# Antibody substitutions on the helical surface of YhaI

A phenylalanine sits on a helix of YhaI, an uncharacterized protein from Bacillus subtilis, with a tyrosine and glutamates close by. An antibody Fv is modelled against this site. All structures and outcomes here are computed predictions, unconfirmed by experiment.

The target: MDSMDHRIERLEYYIQLLVKTVDMDRYPFYALLIDKGLSKEEGEAVMRICDELSEELATQKAQGFVTFDKLLALFAGQLNEKLDVHETIFALYEQGLYQELMEVFIDIMKHFD

The starting antibody: VH: QVQLVQSGAEVKKPGASVKVSCKASGYTFTYAIMHWVRQAPGQGLEWIGYIFIKFGAPYYNQKFKNRVTMTRDTSTSTAYMELSRLRSEDTAVYYCARGAGPNLFSGRGFDIWGQGTTLTVSS VL: DIQMTQSPSSLSASVGDRVTITCKASQSVQFAGRNRLNWYQQKPGKAPKLLIYAASDLESGVPSRFSGSGSGTDFTLTISPVQAEDFATYYCQQGKTKPSTFGAGTKLELK

The predicted pose of the binder on its target:
Amino acid sequence: MDSMDHRIERLEYYIQLLVKTVDMDRYPFYALLIDKGLSKEEGEAVMRICDELSEELATQKAQGFVTFDKLLALFAGQLNEKLDVHETIFALYEQGLYQELMEVFIDIMKHFD
Amino acid sequence: QVQLVQSGAEVKKPGASVKVSCKASGYTFTYAIMHWVRQAPGQGLEWIGYIFIKFGAPYYNQKFKNRVTMTRDTSTSTAYMELSRLRSEDTAVYYCARGAGPNLFSGRGFDIWGQGTTLTVSS
Amino acid sequence: DIQMTQSPSSLSASVGDRVTITCKASQSVQFAGRNRLNWYQQKPGKAPKLLIYAASDLESGVPSRFSGSGSGTDFTLTISPVQAEDFATYYCQQGKTKPSTFGAGTKLELK
């Protein structure tokens, strides 16, 4: 019968083995979640923010909007405090997640250097 | 063959500006991140910042933020770094360098470097 | 900022020797289980050349006499055996945090 401590040690060892074999260059957003220690609920909350803002972007584009600075402000205001806004946007973009939304955010940010 | 070719040496007086060019060839320019690094005479390497070429989106080392501007021209595959309000301590060789993969997240370092541009700032 | 401390600042060696250069980071440079630590070689008047990335991965075209090891904060570049073309200055670099930072360099000289 495995104790909770022994099961945790085994899982940590399996994770170390997987990290040696996985190409994390392909998954920079997941790598960021791991590095900053976000929980499952915290990671899913980031994705829900992006889902909601992607829907709002589509709605605003359909309504004829051409500037979207408020969406970036909403993202920054809702983002988990463990995560840096710029770092998270580039990580999402480079992993291929929420591409349209992230392209809009990157375009806005280049004007605020 | 992948290469980065930089503009020639510059001599400037304090208070002036310099703009260094870095022309890329042999790879898809817009897929990469371009870093800028300098090396003062007899000294080590100092990172200035990078530019995400696709978007023209720079990130600067805070030490240089108010004096440096990084841009690019995708039609000529050329990156630029401009340093303003020059001081004598800005005398250095300036390098452009290609980051492998998505900048600092990849852990791959800078795999292609330009030949360097010597800047001398003296009164 | 993460400070990178290289030692020694210089060393002398003969062709055929085994040399070891160390690099110590003020904080861990591990990111998601990978070390963001790179090694470069620089010869006088030339740009740096990437030798090793991710602490231990050899860049394409770099001879196998170069090897890297270490994790977290403590890293080592080993050259064995030293060849005539290896007399140069070596730099470590961390890519974990911005600004990216380099060690002060280690000059390898012919004894």

Numbering runs sequentially along each chain. At the start, heavy-chain F52 rests on that phenylalanine, target F90. Heavy-chain K54 and F55 meet target Y93, heavy-chain F105 covers target P28, E87 and A91, and light-chain F31 lies across target A31, L32 and D35. Each round alters the incumbent, the best design so far, and is judged against it.

1. What happens with heavy-chain A57→F and N103→S plus light-chain G33→F? The set is predicted to boost binding greatly and becomes the incumbent. Heavy-chain A57 only grazes the target, whereas F57 settles against target F90, M109 and K110. Light-chain G33 brushes target V19, while F33 covers target I15, V19 and I34. Heavy-chain S103 hydrogen-bonds to target E94, where asparagine has no lasting contact. Burying more nonpolar surface probably helps, but no single substitution can take the credit.

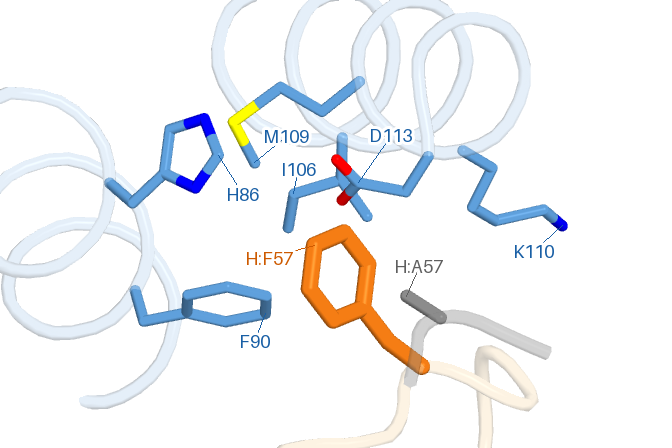
Heavy-chain A57→F, with the old side chain gray, the new one orange, and target residues including F90, M109 and K110 blue. Throughout, dashed lines are the polar contacts of just the one model drawn; a bond that most other predictions lack is treated as absent in the text.

2. How do heavy-chain F55→I and F105→K fare? They come out behind in the prediction, and the incumbent stays. I55 keeps target I106 and adds a backbone hydrogen bond to target K110, but lets go of target Y93. K105 trades broad packing over target P28, E87, F90, A91 and E94 for a salt bridge to E87. Hydrogen bonds to target Y93 and E94 also vanish. The charge pair seems too little compensation.

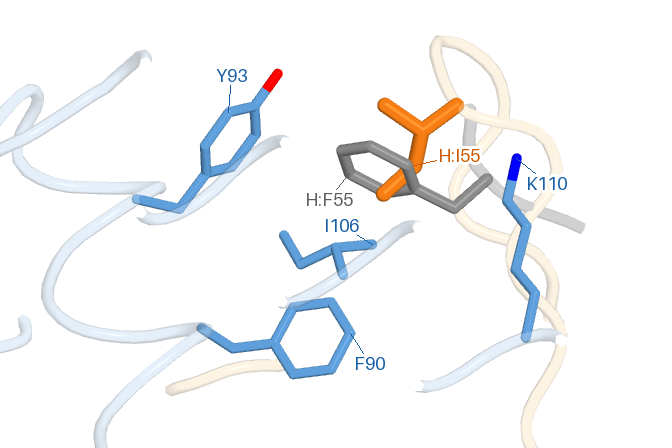
Heavy-chain F55→I beside target F90, Y93, I106 and K110.

3. What follows from heavy-chain G107→N and R108→H with light-chain Q30→T? Predicted binding is about level, so none is kept. The salt bridge from heavy-chain R108 to target D25 gives way to hydrogen bonds from N107 and H108, plausibly an even exchange around a carboxylate. Light-chain position 30 only skims target D35 with either side chain.

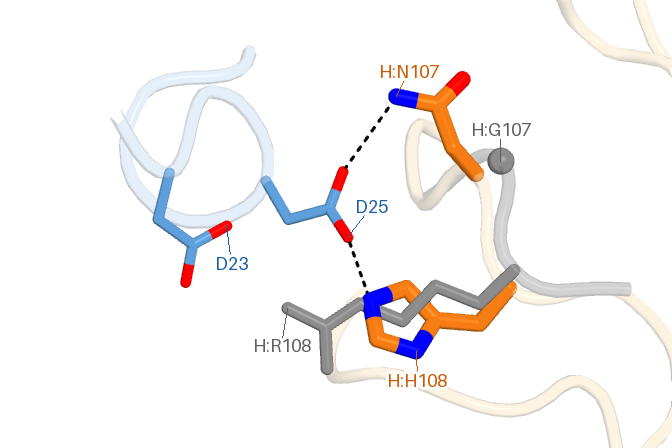
Heavy-chain G107→N and R108→H near target D23 and D25.

4. Where do heavy-chain F52→E, S103→Y and F105→I leave the design? They are predicted to impair binding slightly and are dropped. E52 and I105 hold no stable contact, whereas both phenylalanines lean on target F90 and E94. Y103 leaves target E94 to lie against target P28, A31 and L32, hydrogen-bonding to the backbone there. This new foothold may offset some of the lost packing.

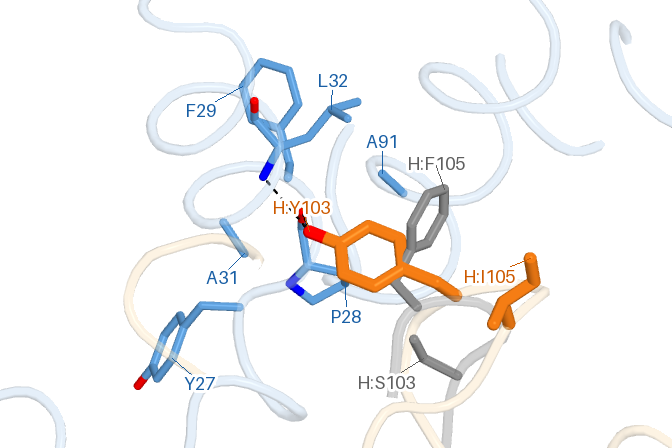
Heavy-chain S103→Y and F105→I near target P28, A31, L32 and A91, with the old binder laid onto the new pose.

5. What is the effect of heavy-chain G107→P with light-chain D57→K? The prediction hardly moves, and the incumbent stands. Proline, like glycine, merely brushes target D25, and light-chain position 57 has no regular partner with either charge. Elsewhere, gains such as a salt bridge from heavy-chain K65 to target D113 may balance packing lost at target E94 and I34.

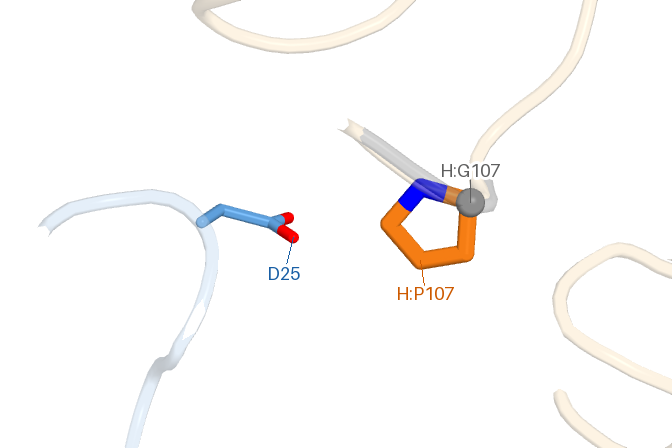
Heavy-chain G107→P next to target D25.

6. How does the antibody respond to heavy-chain Y31→D and G99→H? The pair is predicted to improve binding and is carried forward. Neither position steadily touches the target before or after, so the contacts do not explain the gain. An influence on loop shape or overall charge is possible, though speculative.

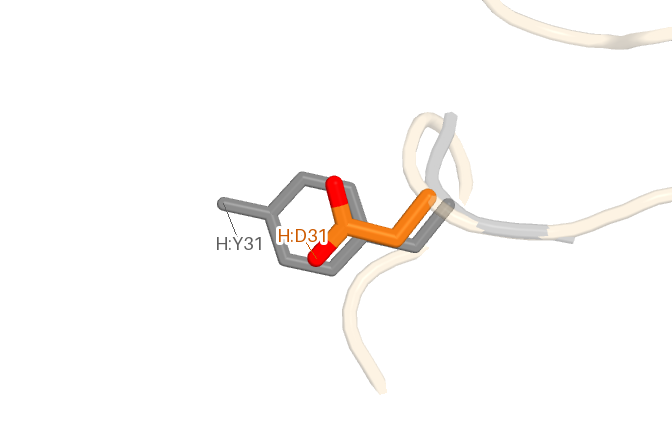
Heavy-chain Y31→D, with no target residue close enough to draw.

7. What comes of heavy-chain F52→L and R108→N? Together they are predicted to diminish binding, and both are discarded. L52 retains target F90 but not E94, while position 108 stays at the fringe of target D25. Light-chain R36 gains a salt bridge to that aspartate, but heavy-chain K54 loses its own to target E103, and light-chain packing thins at target V19 and I34. These scattered changes single out no cause.

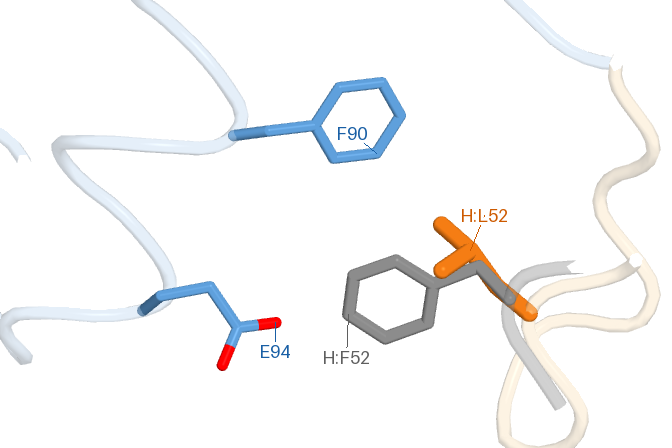
Heavy-chain F52→L beside target F90 and E94.

8. How do heavy-chain F55→V and F105→I compare with the incumbent? They come out slightly behind in the prediction and are not adopted. V55 still meets target Y93 and I106 but loses E103. I105 keeps target P28 and A91 while giving up E87 and F90, and heavy-chain K54 loses its polar links. The smaller hydrophobic side chains appear to do part of the rings' work.

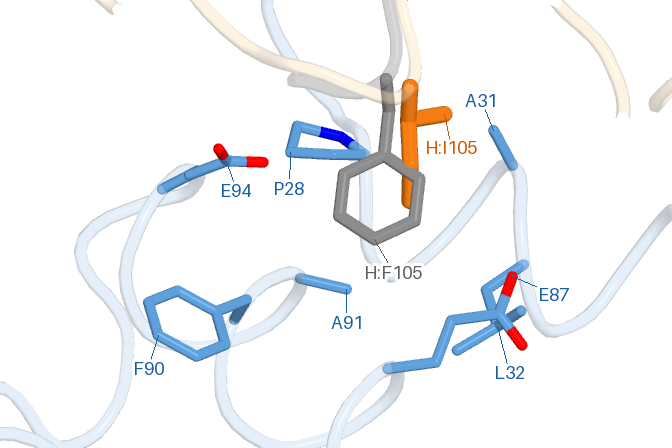
Heavy-chain F105→I among target residues including P28, E87, F90 and A91.

9. What do heavy-chain A32→S and F52→I bring? This variant comes out slightly ahead in the prediction and takes over as incumbent. Heavy-chain position 32 remains out of steady contact. I52 holds target F90 and releases E94, while heavy-chain F55 gains target F90 but loses its links to target E103 and K110. Leucine also releases target E94 in round 7, so that loss alone is unlikely to decide either result. A better fit around target F90 is possible, as is an indirect effect of the serine.

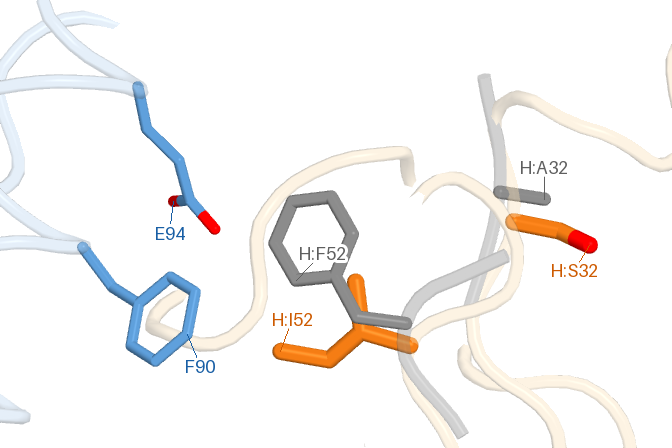
Heavy-chain F52→I and A32→S, shown with target F90 and E94.

10. What if heavy-chain P102→R accompanies light-chain F31→D? The combination is predicted to impair binding severely, so the incumbent remains. Heavy-chain R102 loses the proline's faint touch on target E94. Light-chain D31 abandons the ring's packing against target A31, L32 and D35, and puts a negative charge near that aspartate. Heavy-chain R72 also approaches the like-charged target K110. Lost packing plus repulsion is a likely explanation, although the two substitutions cannot be separated.

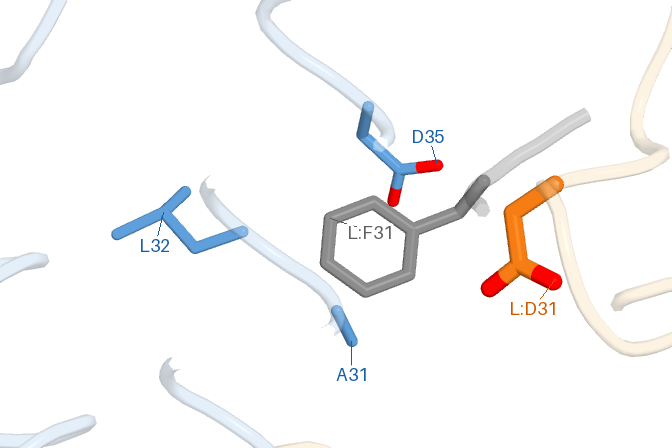
Light-chain F31→D facing target A31, L32 and D35.

11. How does heavy-chain F57→Y perform alongside light-chain R34→K? Predicted binding is essentially unchanged, and neither is retained. Y57 preserves the ring's contacts with target F90, M109 and K110 and adds hydrogen bonds to target H86 and D113. K34 rests on target V19 just as arginine does. The new hydrogen bonds may only repay the cost of taking polar groups out of water.

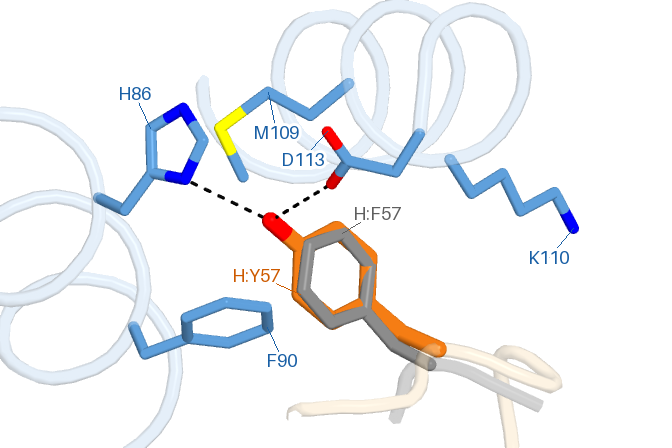
Heavy-chain F57→Y with target H86, F90, M109, K110 and D113.

12. What results from heavy-chain F55→Y with light-chain R34→M? The variant comes out behind in the prediction and is set aside. Y55 gains a hydrogen bond to target Y93 but leaves target F90. M34 adds target M24 to its contact with V19, while light-chain F33 slips off that valine. Either substitution might disturb the local fit, and the added contacts apparently do not compensate.

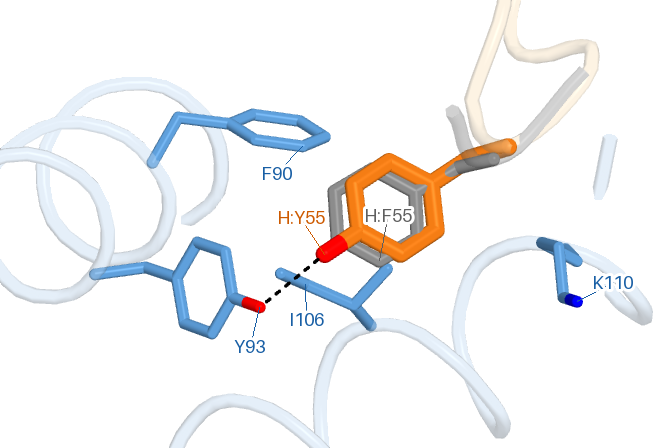
Heavy-chain F55→Y near target F90, Y93, I106 and K110.

13. Where does a design with heavy-chain K54→L and light-chain K96→R land? It roughly ties in the prediction, leaving the incumbent in place. L54 forfeits the lysine's hydrogen bond to target Y93, which suggests that this bond is dispensable. R96 maintains the salt bridge to target D35, as suits another positive side chain, though it also comes near target K36.

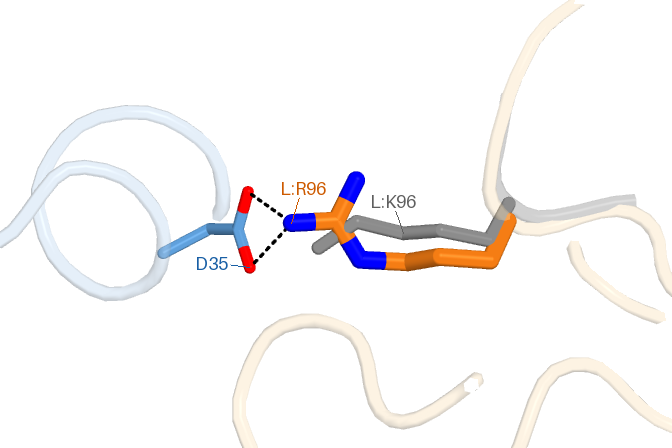
Light-chain K96→R beside target D35.

14. What do heavy-chain F57→L and F105→K do? They are predicted to diminish binding and are not kept. L57 reaches target F90 but no longer M109 or K110. K105 lies along target P28 and E87, forming a salt bridge with the latter, but gives up target F90, A91 and E94. Polar links from heavy-chain S103 and light-chain K96 disappear too. As in round 2, a new charge pair seems not to make up for reduced aromatic coverage.

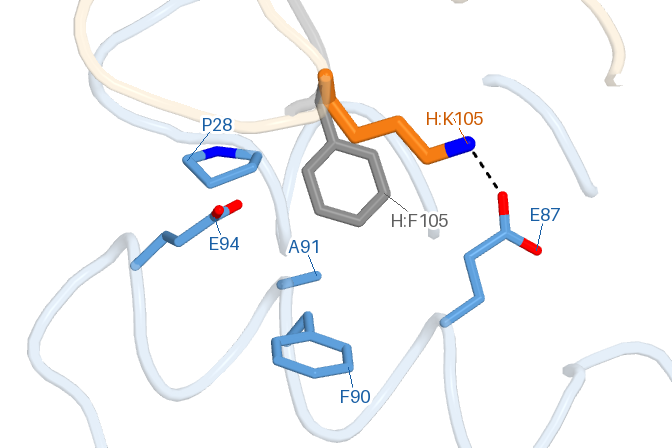
Heavy-chain F105→K with target P28, E87, F90, A91 and E94.

The best design overall is the incumbent from round 9, which comes out far ahead of the start in the prediction and has a confidently modelled interface. It carries heavy-chain Y31→D, A32→S, F52→I, A57→F, G99→H and N103→S, plus light-chain G33→F.

Its sequence: VH: QVQLVQSGAEVKKPGASVKVSCKASGYTFTDSIMHWVRQAPGQGLEWIGYIIIKFGFPYYNQKFKNRVTMTRDTSTSTAYMELSRLRSEDTAVYYCARHAGPSLFSGRGFDIWGQGTTLTVSS VL: DIQMTQSPSSLSASVGDRVTITCKASQSVQFAFRNRLNWYQQKPGKAPKLLIYAASDLESGVPSRFSGSGSGTDFTLTISPVQAEDFATYYCQQGKTKPSTFGAGTKLELK

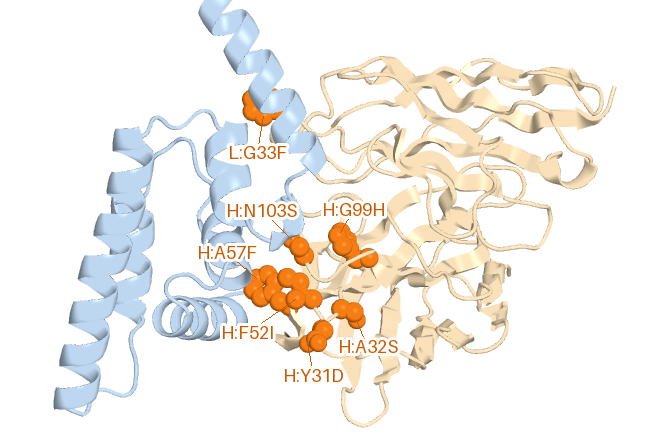
The final complex, with the target pale blue, the binder pale orange and side chains that differ from the start as orange spheres.

Against YhaI, the predictions favor broad hydrophobic coverage of two patches. Around target F90, that means phenylalanines at heavy-chain 55, 57 and 105, with tyrosine tolerated at 57 and isoleucine sufficient at 52. Across target I15, V19, A31, L32 and I34, it means phenylalanines at light-chain 31 and 33.

Polar partners serve the surrounding acids: heavy-chain S103 for target E94, heavy-chain R108 or nearby hydrogen-bond donors for target D25, and a positive side chain at light-chain 96 for target D35.

Since every round combines substitutions, the cautions are inferences. The predictions argue against a negative charge at light-chain 31, tyrosine at heavy-chain 55, and trading the rings at heavy-chain 55, 57 or 105 for smaller or charged side chains.